# Side-chain swaps in a minibinder for a Pop8-like protein

The target is the ribonucleases P/MRP subunit Pop8-like domain-containing protein from Mucorales.

Target sequence: MSTTNTSNTKPWFKNLKPIQEWQYLKVKIWSDEELDVNITEVSFRMSIQQALQSIFGQVGASCYVNVLDWNQYRNEGIIKVKQSELTTVWSSMLNHQFLIANKACALDVVSSSAHLISLAQ

Starting minibinder: SLKEAKRIDAAANRLFLRRVASSRGIAEDYLRQSEESGGDSELSKINADVANKFLKIIAIALPIQKIKLAQNEERHERIREETGETDN

Modelled complex:
Amino acid sequence: MSTTNTSNTKPWFKNLKPIQEWQYLKVKIWSDEELDVNITEVSFRMSIQQALQSIFGQVGASCYVNVLDWNQYRNEGIIKVKQSELTTVWSSMLNHQFLIANKACALDVVSSSAHLISLAQ
Amino acid sequence: SLKEAKRIDAAANRLFLRRVASSRGIAEDYLRQSEESGGDSELSKINADVANKFLKIIAIALPIQKIKLAQNEERHERIREETGETDN
């Protein structure tokens, strides 16, 4: 049967360090003011790259970040990152503020999951 | 203008504080889930470890924001000097 998504036979307790394990983040561009402008996926991607570069320089810019989805009506996206780089990516976004149409904006991590199912839509 | 720079700085700091509060709420949810798991399971330890990572991220972010606020104050002073604005 292919319905078993979890395995109790894995040595989960001793080896919690799988190679190339991913983390998925739902990230929203947030402002205290209404944004009457269309924020594109390119702008979203660039804001993340700018956060990484501004906080950690070339080391940050080398982190793997893949934008899997962008919803321009909710200003929310889903990004895929390496678990080994999660702290770097997340702290960069936490400390980065930027302007869109002269309004202060931030990258707000709404949820985080190792499982893609929680990142519907 | 000095007034506009101060407005933007205040808005940015407000957004930072909101994001810290949101991240703290996420960490607290993971801690609550860890406690509800009974404390002796591997899942309970994983949830606690995730919560500790979020708290460490916040602990790093606060000093960085302090530095940014100090840099903004220095920029405000330079604008004041360059525009010749004086307090009578």

All structures and binding effects described here are computed predictions, and none is a measurement.

## The binder's first helix

Does E4L+R19W improve the binder's predicted affinity for the target?

Result: No, predicted affinity drops. In the starting binder, Glu4 hydrogen-bonds to target Asn102, while Arg19 bonds to the target backbone at Met93 and Leu94. The mutant cannot be placed reliably on the target, so its contacts offer no explanation. The start remains the working design.

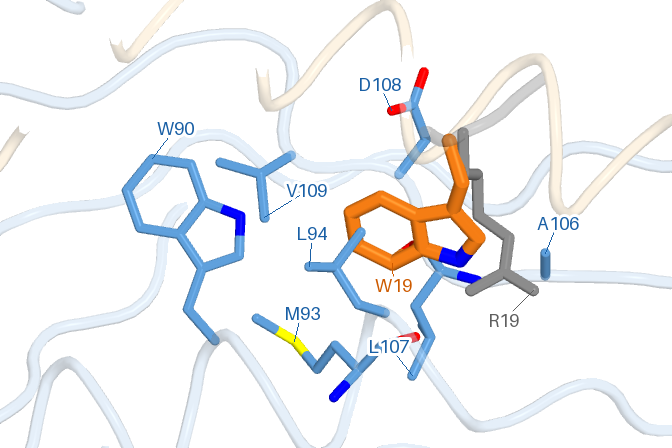
R19W near target Met93, Leu94 and Asp108, with the old side chain gray, the new one orange and target residues blue. Each close-up shows one of several predicted models, with close polar atoms joined by dashes; the text follows the consensus of the predictions, so the two can differ.

Is R19A predicted to be affinity-enhancing, affinity-reducing or affinity-neutral?

Result: Affinity-enhancing, by a large predicted margin. Alanine gives up the arginine's hydrogen bonds and only grazes target Leu94 and Asp108. Fitting a long, charged side chain here may cost more than those bonds repay. R19A enters the working design.

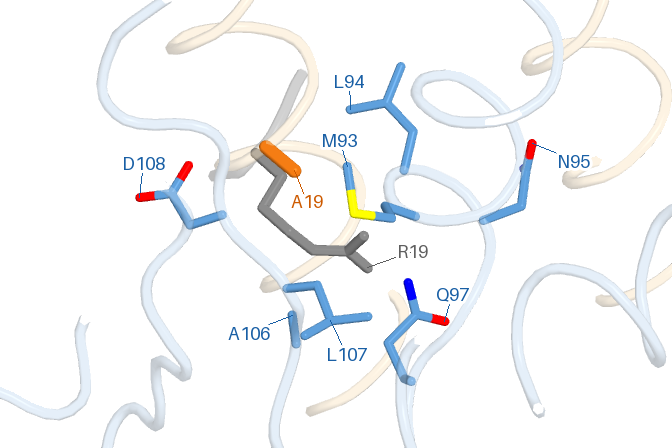
R19A beside target Met93, Leu94 and Asp108.

Would the I26W mutant be expected to lose grip on the target?

Result: Yes, its modelled grip loosens. Binder Ile26 rests against target Trp90, Val109 and Ser111. Tryptophan trades Val109 for Ser112, and nearby binder Ser22 and Ser23 lose hydrogen bonds to target Val109 and Trp90, respectively. The large ring probably unsettles its neighbours, and Ile26 stays.

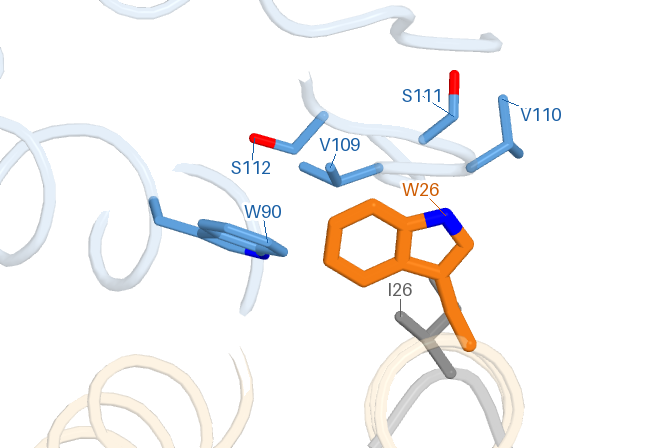
I26W among target Trp90, Val109, Ser111 and Ser112.

## Polar contacts and packing on both helices

Good or bad for predicted binding: E4L+I60H?

Result: Bad. Binder Leu4 cannot make the glutamate's hydrogen bond to target Asn102. On the second helix, binder Ile60 lies against target Phe56 and Ser91, whereas histidine finds no lasting partner. Either loss could matter, and neither swap is kept.

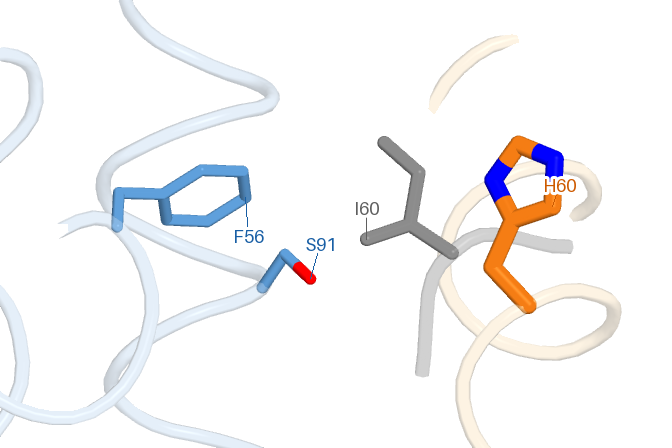
I60H with target Phe56 and Ser91.

Does K68S improve the computed affinity?

Result: No, computed affinity falls. From the binder's second helix, Lys68 hydrogen-bonds to target Gln97 and the backbone of Asn95. Serine makes no stable contact, presumably because it is too short to span the gap. Lys68 stays.

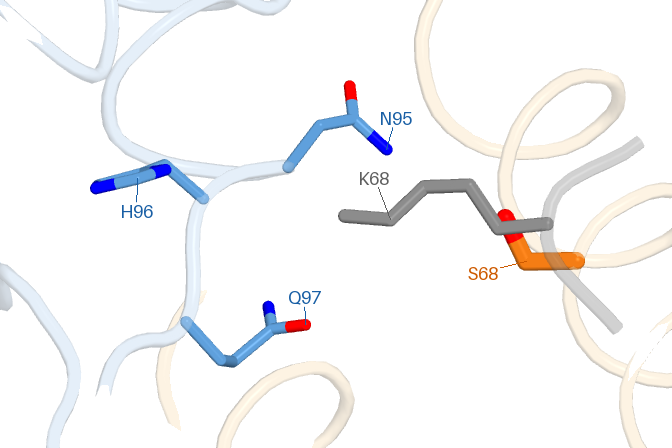
K68S near target Asn95 and Gln97.

How would you categorise S22R+K56A: enhancing, reducing or neutral for predicted affinity?

Result: Neutral. On the binder's first helix, Ser22 hydrogen-bonds to target Asp108 and the backbone of Val109. Arginine replaces both bonds with a salt bridge to Asp108, perhaps an even trade. Binder position 56, on the second helix, only brushes target Thr87 as either lysine or alanine. The working design is unchanged.

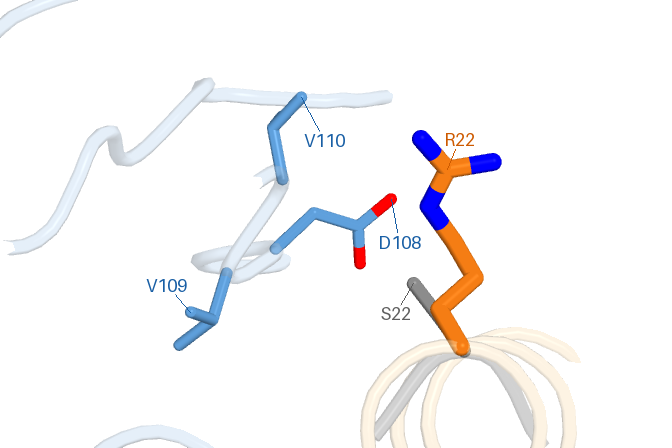
S22R beside target Asp108 and Val109.

## Around the target helix bearing Trp90

If the I60R mutant were made, would it be expected to lose grip?

Result: Yes, its predicted grip loosens. Binder Arg60 still touches target Phe56 but loses the isoleucine's contact with Ser91, and binder Ile26 parts from target Ser111. The branched, nonpolar side chain seems to fit better in this particular design, and it stays.

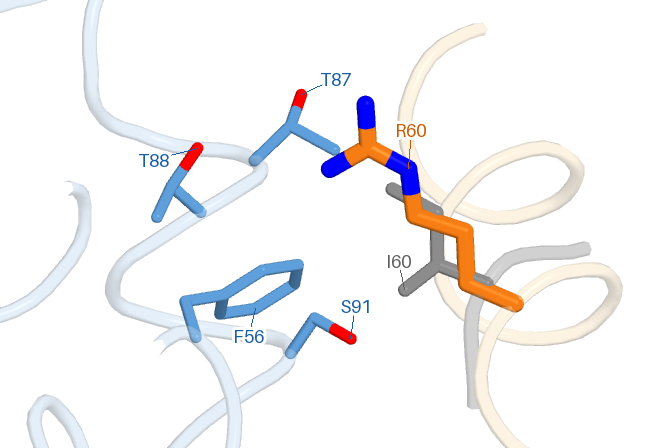
I60R with target Phe56 and Ser91.

Is I57R good or bad for modelled binding?

Result: Bad, by a wide margin. Ile57, on the binder's second helix, sits against target Thr87, Trp90 and Ser91. Arginine retains only Trp90, and binder Ile26 and Ile60 also lose contacts. A long, charged residue here plausibly disturbs the seating of both helices. The swap is dropped.

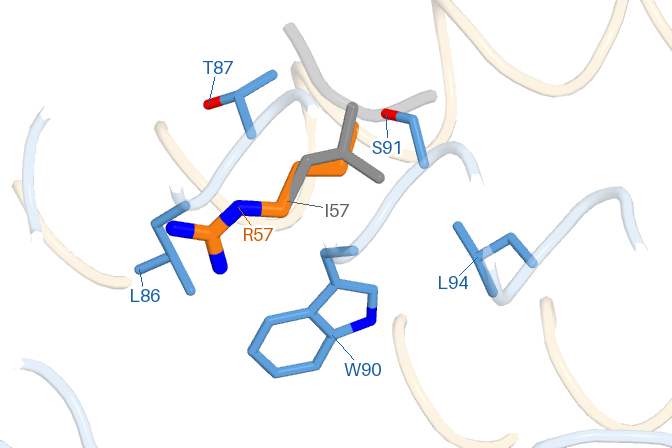
I57R facing target Thr87, Trp90 and Ser91.

Can you tell whether I57A improves predicted affinity?

Result: Yes, predicted affinity improves. Despite its size, alanine still meets target Thr87, Trp90 and Ser91. New hydrogen bonds join binder Tyr30 to target Gln23 and the backbone of binder Lys53 to target Thr87, suggesting that a smaller side chain lets the helices settle closer. I57A joins R19A in the working design.

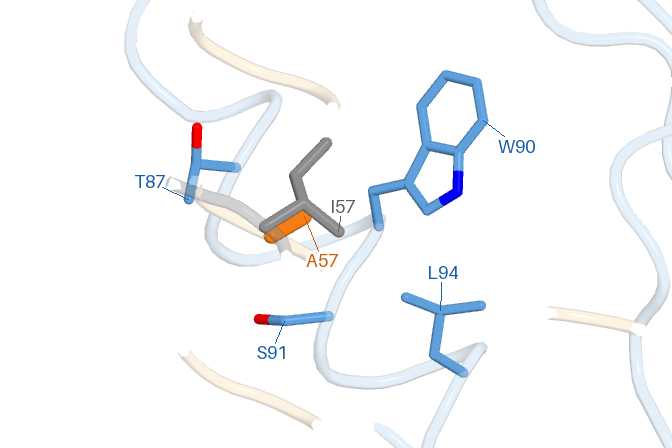
I57A facing target Thr87, Trp90 and Ser91.

## The target's strand and neighbouring helix

Is S22R alone predicted to enhance affinity, reduce it or leave it alone?

Result: Predicted affinity stays about the same. Binder Ser22 now bonds only to the backbone of target Val109. Arginine instead leans on target Asp108 and forms a salt bridge with it. Pairing charges means stripping some water from both, which may cancel the benefit. Ser22 stays.

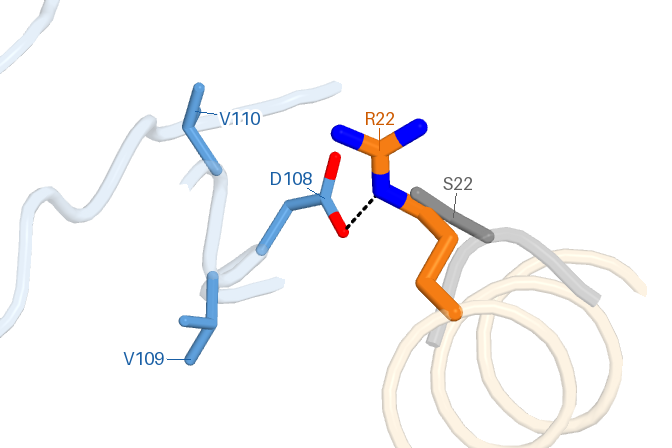
S22R alongside target Asp108, Val109 and Val110.

Would I58L+I60R loosen the modelled grip?

Result: No, the modelled grip holds about level. Position 58, on the binder's second helix, only skims target Leu94 with either side chain. Binder Arg60 gives up target Ser91 but touches Phe56 and Thr87 and hydrogen-bonds to Thr88. These contacts may explain why arginine is tolerated this time, though the difference could stem from binder Ala57 or Leu58. Neither swap is kept.

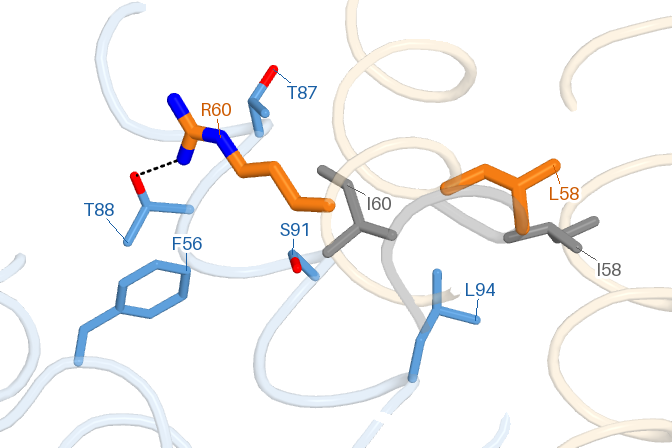
I58L+I60R with target Phe56, Thr87, Thr88 and Leu94.

Good or bad for computed binding: K56I?

Result: Neither good nor bad. Binder Lys56 hardly reaches target Thr87, while isoleucine settles against it. That small patch of added packing apparently counts for little, and Lys56 stays.

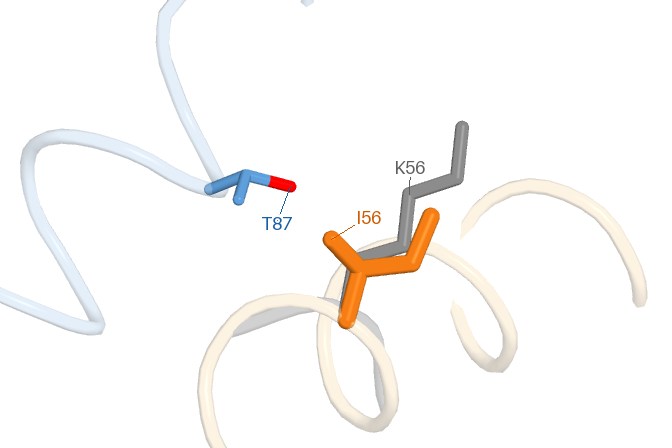
K56I next to target Thr87.

Does A57N+A61Y raise predicted affinity?

Result: No, predicted affinity drops sharply. Binder Asn57 keeps target Thr87 but loses Trp90 and Ser91. One turn along, binder Ala61 touches target Leu94 and bonds through its backbone to Asn95. Tyrosine loses both interactions, although it hydrogen-bonds to target Ser91 and lies against Ser91 and Asn95. Added bulk probably props the helices apart, but neither swap can be singled out. Both alanines stay.

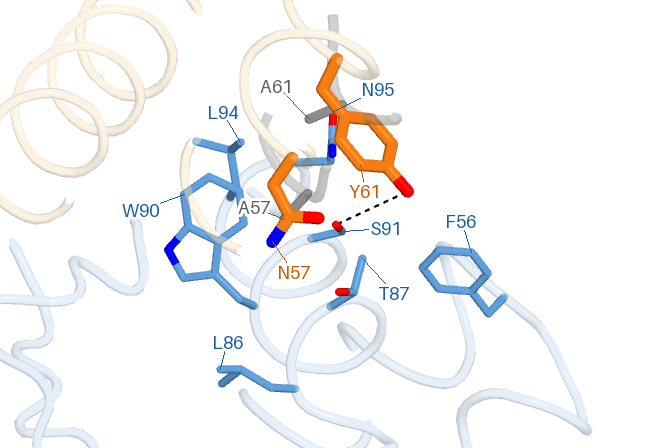
A57N+A61Y against target Thr87, Trp90, Ser91, Leu94 and Asn95.

## The first helix near target Leu94 and Leu99

Which describes I8A+F16D in the predictions: affinity-enhancing, affinity-reducing or affinity-neutral?

Result: Strongly affinity-reducing, as modelled. Binder Ile8 touches target Leu99, which alanine no longer holds. Binder Phe16 covers target Leu94 and Asn95, whereas aspartate offers a hydrogen bond to Gln97 instead. Lost hydrophobic packing is the likely cause, with each swap's share unknown. Both are discarded.

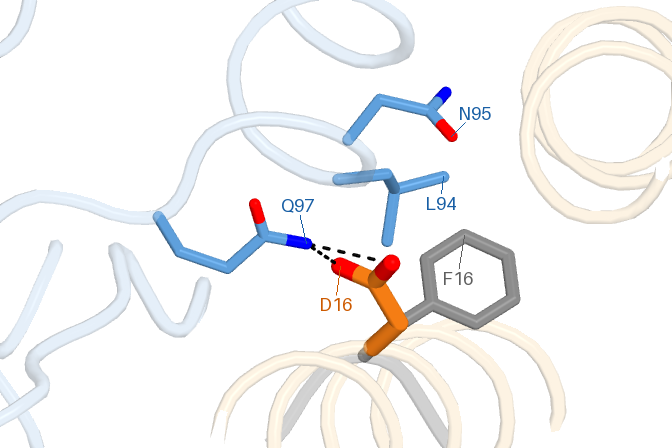
F16D near target Leu94, Asn95 and Gln97.

## The early turns of the second helix

Would the K53S mutant be expected to lose its hold?

Result: No, its predicted hold is much the same. Serine loses the lysine's hydrogen bond to the backbone of target Gln83, but preserves the contact with target Leu86 and its own backbone bond to Thr87. Binder Tyr30 gains a bond to target Ser112, which may compensate. Lys53 stays.

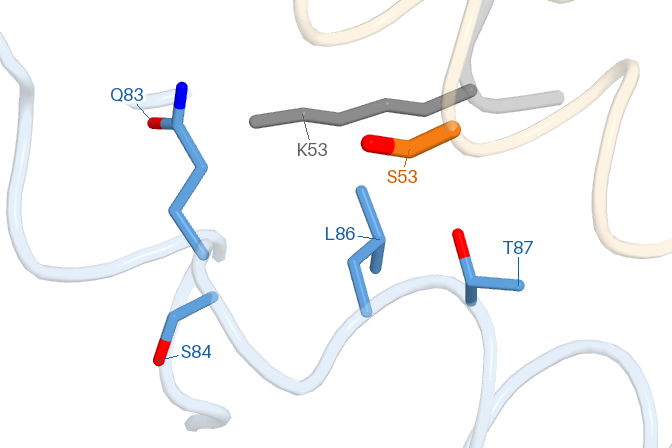
K53S with target Gln83, Leu86 and Thr87.

Is I46Y+F54I good or bad for predicted binding?

Result: Good. Binder Ile46 has no consistent partner, but tyrosine reaches target Ala114 and hydrogen-bonds to its backbone and to Gln23. Binder Ile54 keeps target Trp90 while giving up the phenylalanine's contacts with Leu86 and Ser112. The tyrosine's long ring and polar tip could explain the gain, but neither swap is tested alone. Both enter the working design.

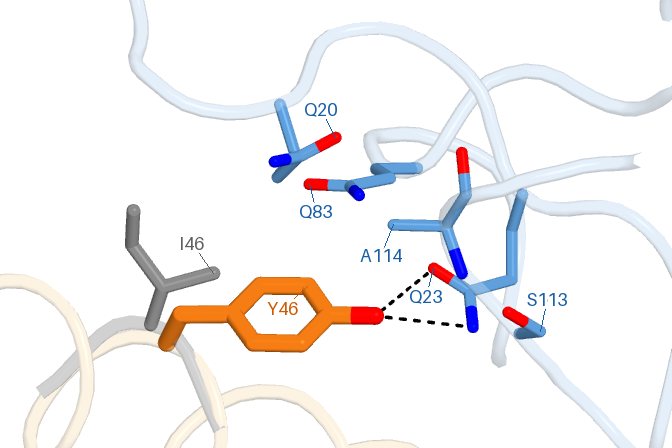
I46Y near target Gln23 and Ala114.

Does E42Q improve the expected affinity?

Result: No, expected affinity is steady. Binder Glu42 makes no persistent contact, while glutamine hydrogen-bonds to the backbone of target Lys17. A bond at the rim may do little more than replace one to water. The swap is not kept.

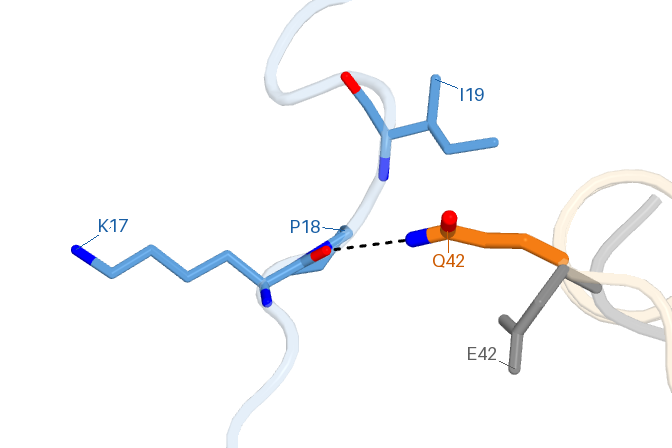
E42Q beside target Lys17, Pro18 and Ile19.

## The whole interface

The best design carries R19A+I46Y+F54I+I57A and is predicted to bind far better than the start.

Its sequence: SLKEAKRIDAAANRLFLRAVASSRGIAEDYLRQSEESGGDSELSKYNADVANKILKAIAIALPIQKIKLAQNEERHERIREETGETDN

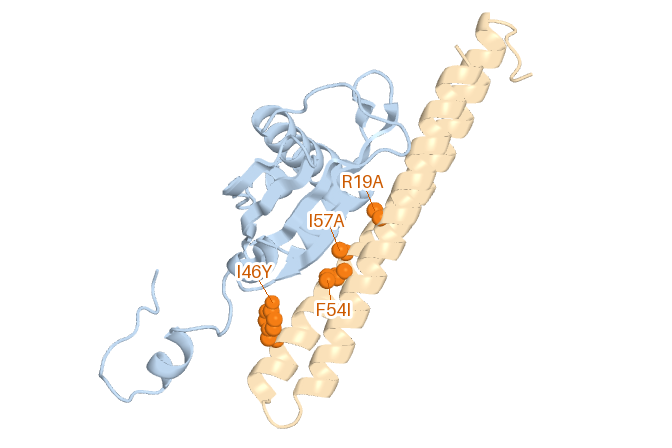
The final complex, with the target pale blue, the binder pale orange and side chains that differ from the start as orange spheres.

The predictions favor small side chains facing the target helix that bears Trp90 and Leu94. Alanine at binder positions 19 and 57 has the clearest support, since each helps as a single swap. Ala61 also appears worth keeping, although it is replaced only as part of a pair.

Around these, the predictions favor hydrophobic packing: binder Ile26 on target Trp90 and Val109, binder Ile60 on target Ser91 and, judging from a paired swap, binder Ile8 and Phe16 on target Leu99 and Leu94. At the edges they favor side chains long enough to reach hydrogen-bond partners: binder Lys68 for target Asn95 and Gln97, and binder Tyr46, accompanied by Ile54, for target Gln23 and Ala114.

They disfavor arginine at binder positions 19 and 57, tryptophan at 26 and serine at 68, while arginine at 60 depends on its neighbours. The swaps tried at 22, 42, 53 and 56 change little. On this target, a close fit at the centre appears to do more for predicted binding than an extra salt bridge or hydrogen bond.